# A nanobody against an HPr domain, one replacement at a time

The surface that our binder covered was a patch of helix, rich in methionine and leucine, bordered by loops and by strands bearing charged side chains. It belonged to an HPr domain-containing protein from Candidatus Pacearchaeota, and the sequence may represent just one domain. Every structure here was predicted, and every verdict on binding was inferred from those structures, never measured.

The target sequence: MLMTILSDRIEVDSRDFYEEDILIRDFLGIHQRPSRAIAILAGKYEGDVRISYGSCEADAKSEMEVMLLSVIGGETVRLKVSKKYENYFSVANNIISLMSSELMTPISTILVSTN

The starting nanobody: QVQLQESGGGLVQAGGSLTLSCAVSGLSLSTYSTGWFRQAPGKEREFVAAINTGVGRTYYTDSVKGRFTISRDNAKNTVFLQMNSLKPEDTAVYYCAAVRLRPVGSSSPGGSESYWGQGTQVTVSS

This is the structural model for those sequences.
């Protein structure tokens, strides 16, 4: 029915994600400071951002959920960024850059320096 | 209704010990990761310790390693934080939290299920 197609929203399929596997090179893993930095970067994106590890999946905008994934150094995680908004690729790359570094640093250092 | 209630805080001399408890009702701790956070006046809330649901792996912030021990008793539905060798820098309100992460591939919008306690004051005098 045409009226159903024209209902109150245009919705992008929530299962349409940009996905990237990331090796966690920081020997301390994803501890509190990196979890906070990830949450700040993900929080700048309006769409869904997730990190999966094992059988569980965290909202990347939540410092607590990311930390509770309990990822140690040398493990691989999967970043998922919803393609709902045009800037999804830029946001994904910023998060990948942080998570791939051997020393995850405070967000202010990340935004100023690509060390 | 889910409730997390911290207790065991108080005033203690530097070098002393305290045990914090977090009694949980309305959910089963066997399916939740749990942890302790703290916030000193004028400072950001910071992570202290956590225990994961699976094998019960524990995590600690560097400043408490070797001094604090997190544990839980699933039969009593209670999480504990044993704090030894307390320092004035440990002075804060301590909060317990419980989180259940969603499974991989969940189509639901929004985050995992999370709950916070009201906090208990710990004051360490020099």
């Amino acid at each position: 029915m045409l009226m159903t197609i024209l209902s109150d929203r245009i919705e992008v399929d929530s299962r349409d994600f940009y996905e990237e596997d990331i090796l966690i090179r920081d020997f301390l893993g994803i501890h509190q400071r990196p979890s906070r930095a990830i949450a700040i970067l993900a929080g700048k994106y309006e769409g869904d951002v997730r990190i999966s590890y094992g059988s569980c999946e965290a909202d990347a905008k939540s410092e607590m959920e990311v930390m509770l994934l309990s990822v140690i150094g040398g493990e691989t995680v999967r970043l998922k960024v919803s393609k709902k908004y045009e800037n999804y690729f830029s946001v994904a790359n910023n998060i990948i850059s942080l998570m791939s570094s051997e020393l995850m640093t405070p967000i202010s250092t990340i935004l100023v320096s690509t060390n | 209704q889910v409730q997390l209630q911290e207790s065991g805080g108080g005033l203690v001399q530097a070098g002393g010990s305290l045990t914090l408890s977090c009694a949980v009702s309305g959910l089963s701790l066997s399916t939740y990761s749990t942890g302790w956070f703290r916030q000193a006046p004028g400072k950001e809330r910071e992570f202290v310790a956590a225990i994961n649901t699976g094998v019960g792996r524990t995590y600690y912030t560097d400043s408490v390693k070797g001094r604090f021990t997190i544990s839980r008793d699933n039969a009593k539905n209670t999480v504990f934080l044993q704090m030894n060798s307390l320092k004035p820098e440990d002075t804060a309100v301590y909060y317990c939290a419980a989180v259940r992460l969603r499974p991989v591939g969940s189509s639901s919008p929004g985050g995992s299920e999370s709950y916070w306690g009201q906090g208990t004051q710990v004051t360490v005098s020099s």

Numbering runs sequentially along each chain, without an antibody scheme. At the outset, the binder's framework lay against target Gln32, Arg36, Met64 and Met67. CDR1 met target Leu68, CDR2 met Ser70, and CDR3 stretched from the helix to the strands. A script chose each replacement, and each mutant was compared with the template, the best design up to then.

## 1. Val99Ala

We began in CDR3, where Val99 rested on target Met64 and Leu68. Alanine brought a predicted gain and entered the template. It only grazed those residues and Glu65, but binder Ala50 now packed on target Leu68, and binder Asn52 met Leu69 through packing and a backbone hydrogen bond. The smaller side chain probably let the binder settle against the helix.

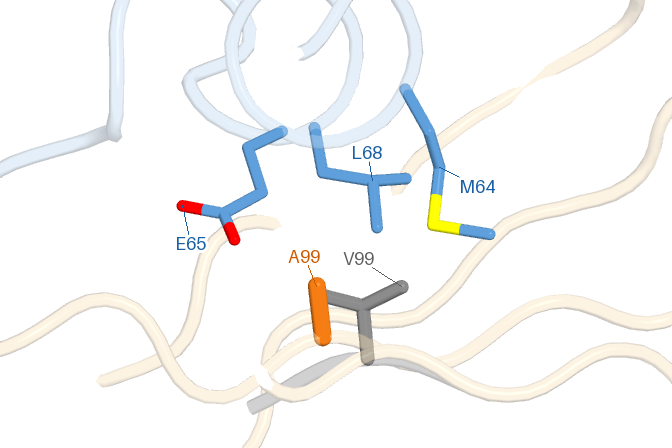
Val99Ala beside target Met64, Glu65 and Leu68, with the old side chain gray, the new one orange and target residues blue. In every panel, a dashed line is a polar contact in that particular model; the text follows the consensus of the predictions, so the two can differ.

## 2. Pro103Ser

Further along CDR3, Pro103 brushed target Ser55 and Glu57. The prediction hardly moved, so proline stayed. Serine still brushed Ser55, while binder Val104 and Gly105 lost their contacts with target Glu57. Apparently neither those contacts nor the proline's rigidity was essential.

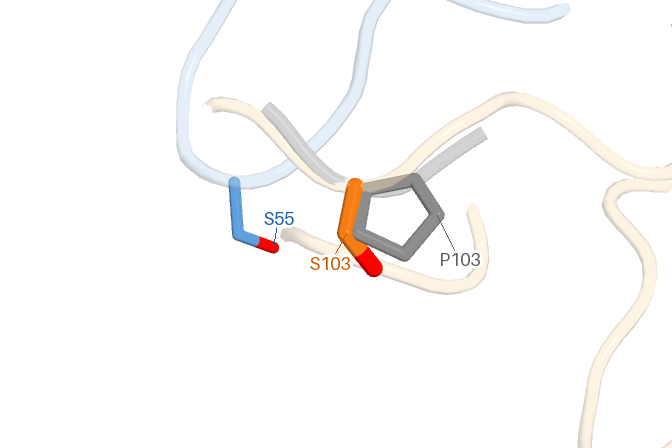
Pro103Ser beside target Ser55.

## 3. Ser33Ile

In CDR1, Ser33 lay against target Leu68. A large predicted loss followed, and serine was kept. The mutant could not be placed on the target with confidence, leaving no contacts to interpret. Isoleucine might seem a natural partner for leucine, but its branched bulk may not have fitted.

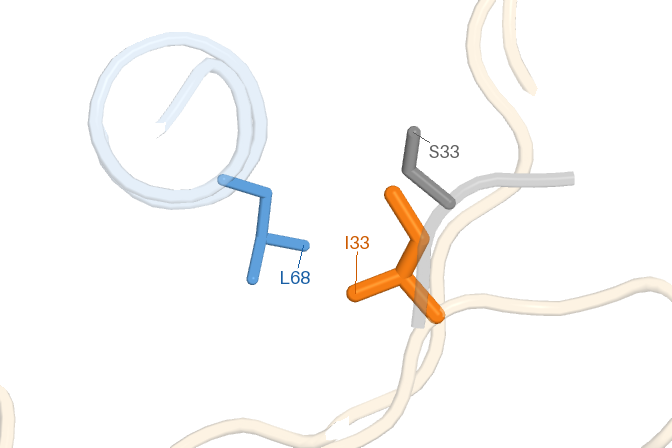
Ser33Ile beside target Leu68.

## 4. Val104Ala

Val104 of CDR3 packed along target Ser55, Cys56 and Glu57, and shared a backbone hydrogen bond with Ser55. The mutant was predicted to be level with the template, which stood. Alanine preserved everything except the Glu57 contact, suggesting that valine's extra methyl groups contributed little.

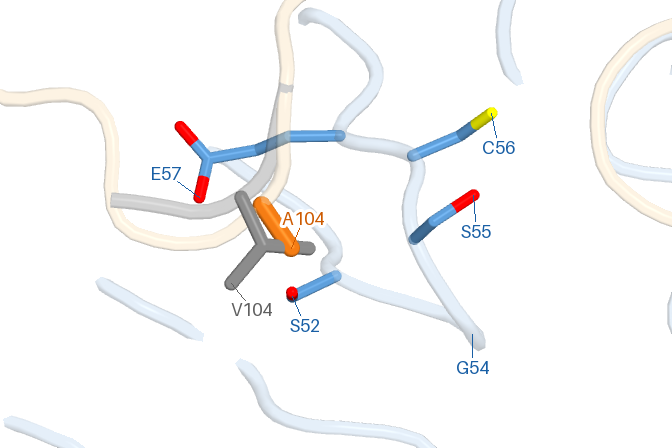
Val104Ala beside target Ser52, Gly54, Ser55, Cys56 and Glu57.

## 5. Tyr59Gly

Tyr59 in CDR2 hydrogen-bonded to the backbone of target Leu28 and lay against His31, Met67, Ser70 and Ile72. Removing its side chain gave a predicted loss, and the template kept tyrosine. Glycine barely reached Ser70. Binder Phe37 picked up target Leu68, but Phe47 left Gln32 and Asn52 lost its bond to Leu69. The ring had probably steadied this whole side of the interface.

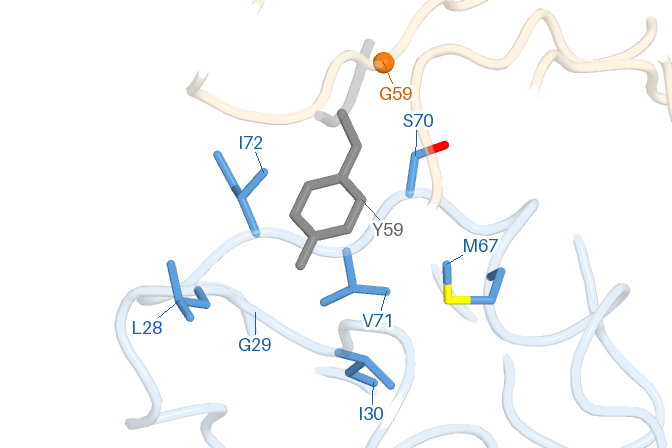
Tyr59Gly beside target Leu28, Gly29, Ile30, Met67, Ser70, Val71 and Ile72.

## 6. Tyr59Asn

Next, the same tyrosine, spanning target Leu28 to Ile72, became a small amide. This too was a predicted loss and was set aside. Asparagine packed only on Ser70. Binder Asn52 gained a bond to the backbone of target Leu68, but binder Arg57 lost its salt bridge to Glu75. Polarity evidently could not substitute for the ring's reach.

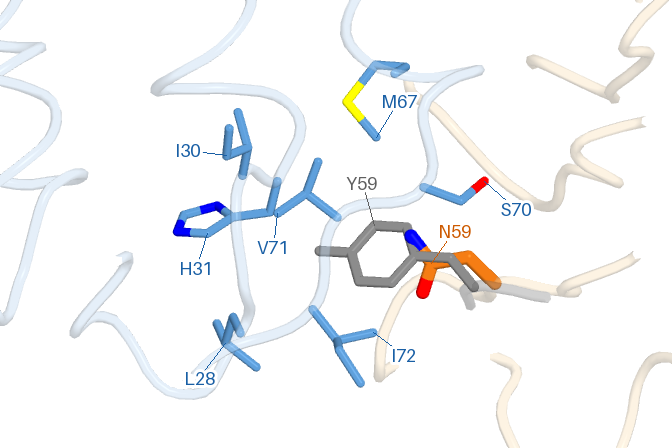
Tyr59Asn beside target Leu28, Ile30, His31, Met67, Ser70, Val71 and Ile72.

## 7. Gly35Ser

Gly35, at the end of CDR1, made glancing contact with target Leu68. Serine was dropped after a predicted loss. It grazed Met64 instead, and binder Ser112 touched target Glu65, but Ala50 left Leu68 and the bonds from Phe47 to Gln32 and Asn52 to Leu69 disappeared. Even a small side chain may have disturbed the close fit.

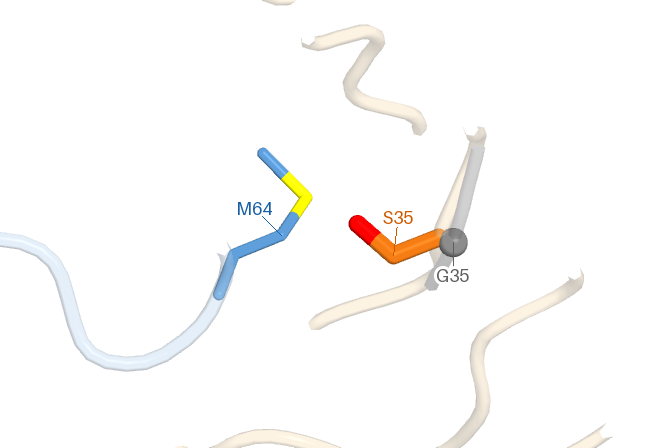
Gly35Ser beside target Met64, with the old binder laid onto the new pose.

## 8. Asn52Leu

Asn52 in CDR2 packed on target Leu69 and hydrogen-bonded to its backbone. The result was a predicted loss, so asparagine remained. Leucine packed on Leu68 instead, while binder Ala50 lost that residue and binder Arg45 and Phe47 lost their backbone bonds to target Gln32. Leucine's side chain cannot hydrogen-bond, and hydrophobic contact seemingly did not compensate.

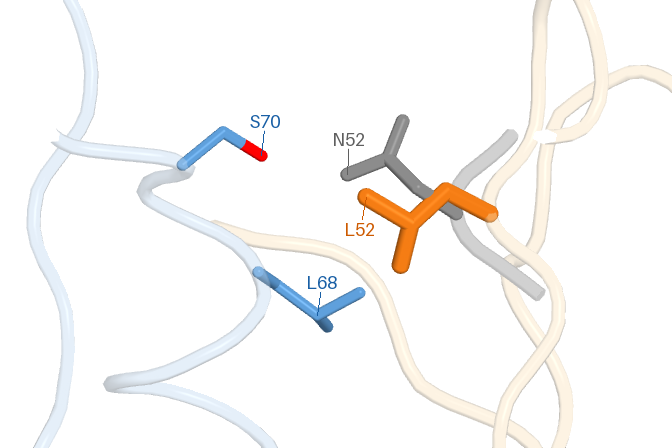
Asn52Leu beside target Leu68 and Ser70, with the old binder laid onto the new pose.

## 9. Thr53Phe

Its CDR2 neighbor, Thr53, had no consistent contact with the target. Phenylalanine produced a predicted loss and went no further. The ring reached target Cys56, but binder Asn52 came off Leu69 and binder Arg57 lost its salt bridge to Glu75. Accommodating the ring may have shifted CDR2 away from better partners.

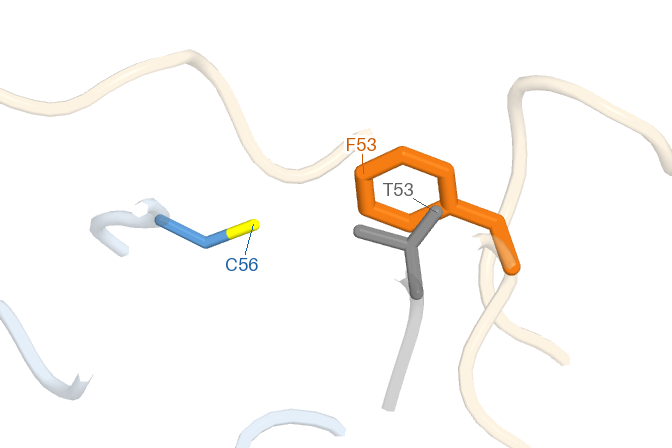
Thr53Phe beside target Cys56.

## 10. Glu113His

Glu113 in CDR3 likewise had no regular partner on the target. A predicted loss left the template unchanged. Histidine skimmed target Glu65, while binder Ala50 left Leu68 and the bonds from Phe47 to Gln32 and Asn52 to Leu69 vanished. The local contacts did not explain these distant changes.

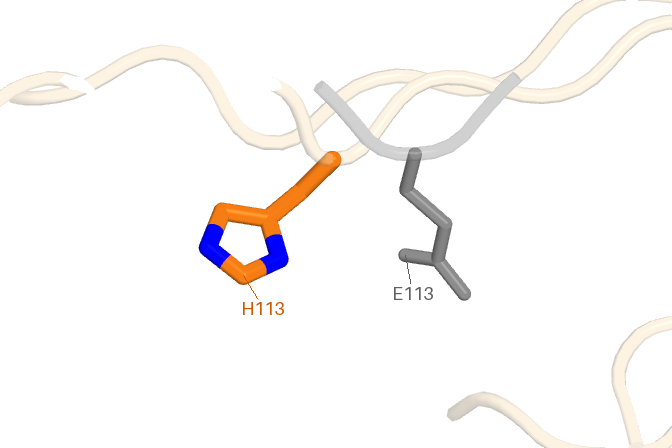
Glu113His, with no target residue close enough to be drawn.

## 11. Tyr59Gln

We returned to binder Tyr59, with its bond to target Leu28 and its packing on His31, Met67, Ser70 and Ile72. With glutamine the predicted loss was large, and tyrosine stayed. Only Ser70 remained in contact. As with glycine and asparagine, the missing ring was the likely cause, though the contacts did not show why glutamine fared worst.

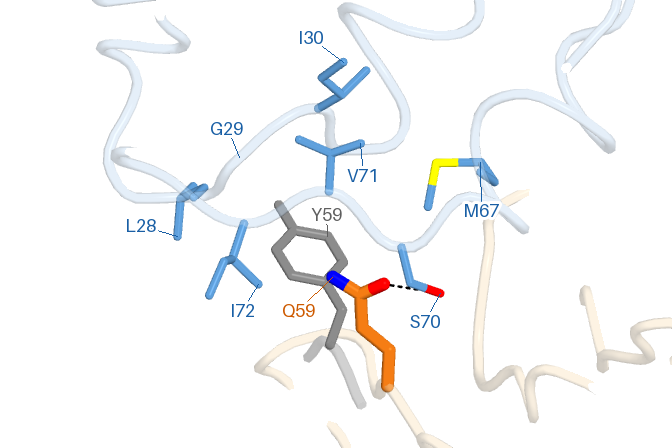
Tyr59Gln beside target Leu28, Gly29, Ile30, Met67, Ser70, Val71 and Ile72.

## 12. Leu101Glu

Leu101 of CDR3 nestled among target Cys56, Ala58, Glu65 and Leu69. Glutamate caused a large predicted loss and was discarded. No reliable arrangement of the complex emerged. A negative charge was presumably unwelcome among nonpolar side chains and next to the target's own glutamate.

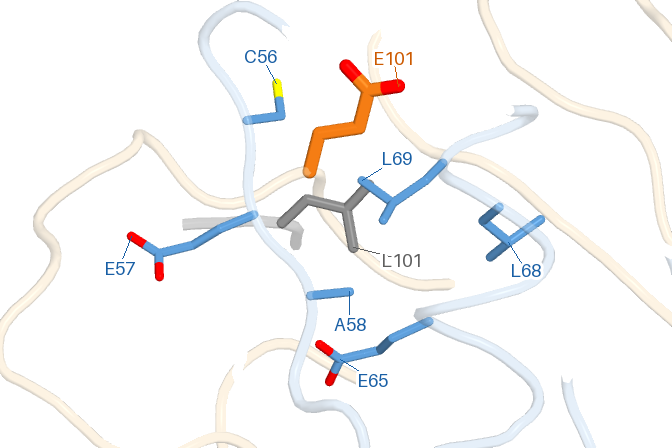
Leu101Glu beside target Cys56, Glu57, Ala58, Glu65, Leu68 and Leu69.

## 13. Ser33Asn

Back in CDR1, Ser33 still rested on target Leu68. This time came a predicted gain, and Asn33 joined Ala99 in the template. Asparagine kept the packing and added a hydrogen bond to the backbone of Leu68. Unlike isoleucine, it is polar and does not branch next to the main chain, and either feature may have suited this spot.

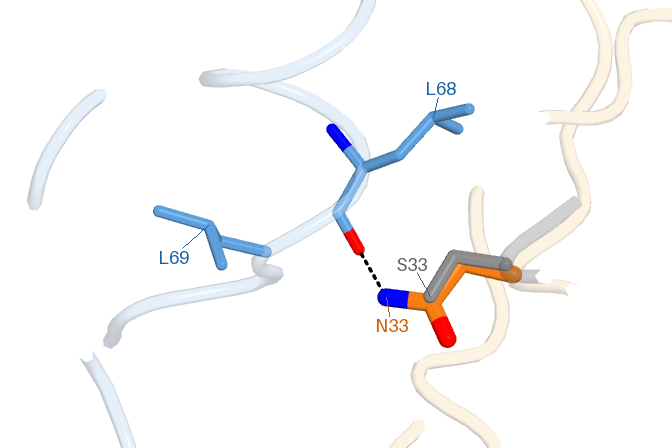
Ser33Asn beside target Leu68 and Leu69.

## 14. Gly105Tyr

Gly105 in CDR3 used its backbone to hydrogen-bond with target Glu57. Tyrosine earned a predicted gain and was carried forward. Its ring packed on target Arg50, a favorable type of pairing between an aromatic face and a positive side chain.

Other contacts shifted too. Binder Leu101 traded packing on target Glu65 and Leu69 for a backbone bond with Glu57, Pro103 packed on Glu57, and Ser114 met Glu65. Binder Asn33 lost its bond to Leu68. The benefit may therefore have come from both the ring and a reseated loop.

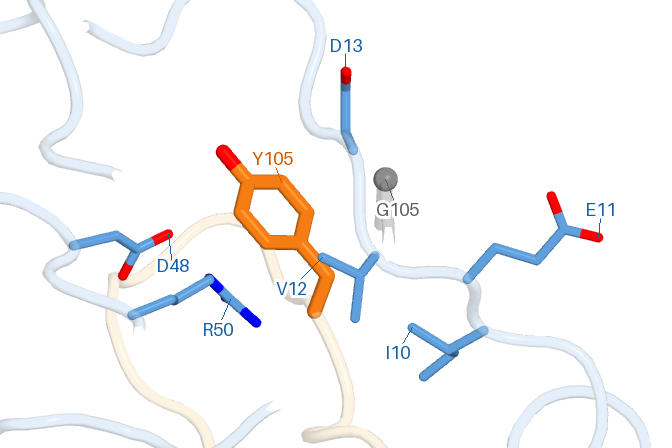
Gly105Tyr beside target Ile10, Glu11, Val12, Asp13, Asp48 and Arg50, with the old binder laid onto the new pose.

## 15. Ala97Ile

At the base of CDR3, Ala97 sat against target Met64. The mutant suffered a large predicted loss, so alanine was retained. Isoleucine touched both Met64 and Leu68, but binder Pro103 left target Glu57 and Ser114 left Glu65. Extra bulk against the helix probably disturbed the loop's seating.

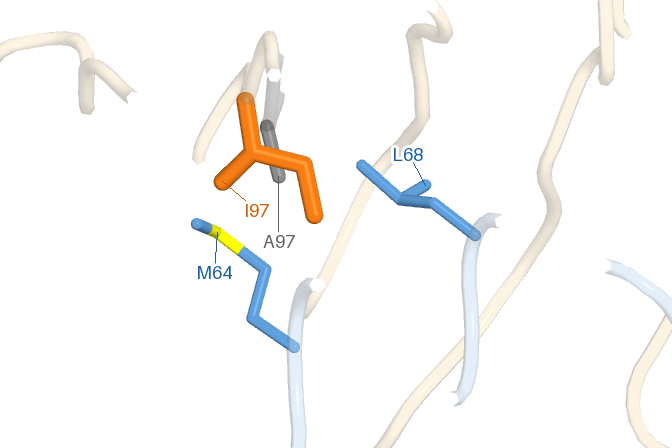
Ala97Ile beside target Met64 and Leu68.

## 16. Ser114His

Ser114 of CDR3 leaned on target Met64 and Glu65. Histidine made no appreciable predicted difference and was not adopted. It kept both contacts and hydrogen-bonded to Glu65. That bond may have done little more than replace one to water.

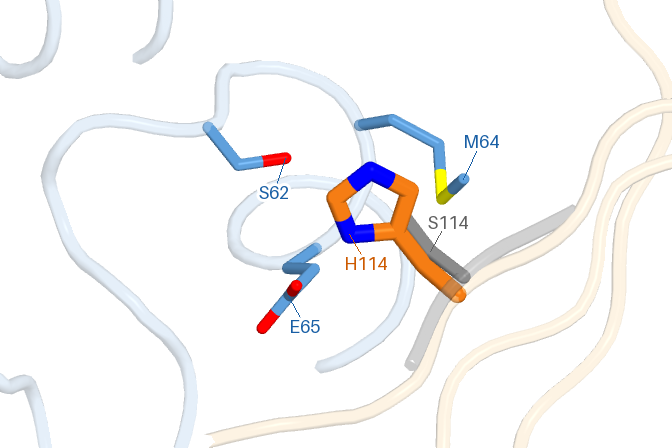
Ser114His beside target Ser62, Met64 and Glu65.

## 17. Arg57Phe

Arg57 in CDR2 formed a salt bridge with target Glu75, hydrogen-bonded to Tyr53 and the Ser70 backbone, and packed on Ile72. Here the predicted loss was large, and arginine stayed. Phenylalanine merely brushed Tyr53 and Ser70. Binder Asn33 and Leu101 recovered their earlier helix contacts, while Asn52 and Ser114 each lost packing. The ring presumably could not replace arginine's charge and hydrogen bonds.

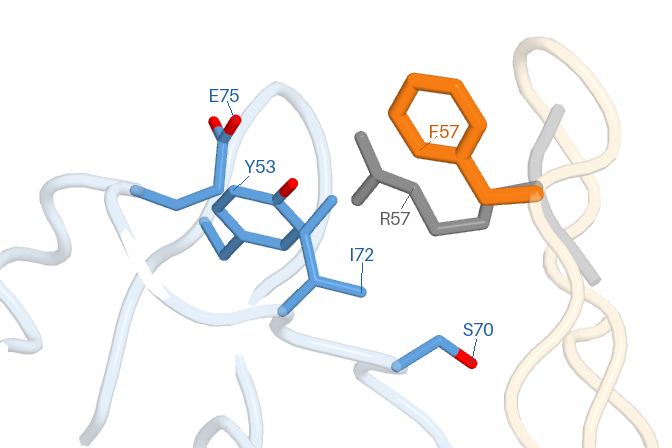
Arg57Phe beside target Tyr53, Ser70, Ile72 and Glu75.

## What this target wanted

The best design was mutant 14, carrying Ser33Asn+Val99Ala+Gly105Tyr. It showed a large predicted gain over the start, with a confidently modelled interface.

Its sequence: QVQLQESGGGLVQAGGSLTLSCAVSGLSLSTYNTGWFRQAPGKEREFVAAINTGVGRTYYTDSVKGRFTISRDNAKNTVFLQMNSLKPEDTAVYYCAAARLRPVYSSSPGGSESYWGQGTQVTVSS

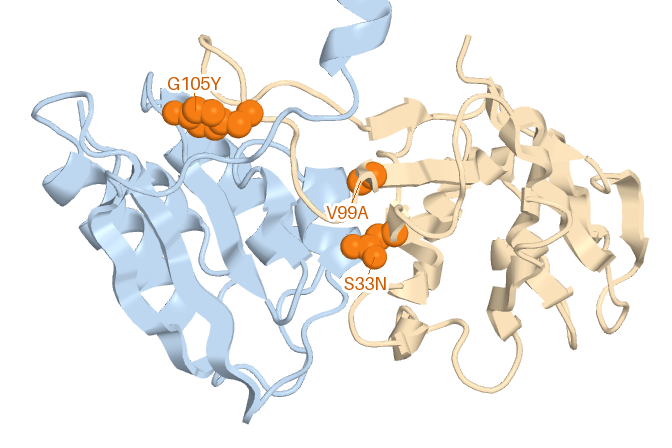
The final complex, with the target pale blue, the binder pale orange and side chains that differ from the start as orange spheres.

The predictions favored small residues facing the helix at target Met64 and Leu68: glycine at binder position 35 and alanine at 97 and 99. Around them, binder Phe37, Phe47 and Trp116 covered the target's methionines, and Glu44 paired with Arg36, although these framework positions were never varied. Near target Leu68 and Leu69, asparagine was preferred at binder positions 33 and 52.

Away from the helix, the predictions favored large side chains with matching partners: binder Tyr59 across target Leu28, Met67, Ser70 and Ile72, binder Arg57 against target Glu75 and Tyr53, and binder Tyr105 on target Arg50. Position 101, beside target Cys56, was better left nonpolar, while 103, 104 and 114 tolerated the replacements tried.

The predictions argued against crowding the helix, enlarging Thr53 to a ring, swapping Glu113 for histidine or putting a negative charge at 101. Above all, they disfavored giving up Tyr59, Arg57 or Asn52, and an added contact was no advantage when it came at the cost of the surrounding fit.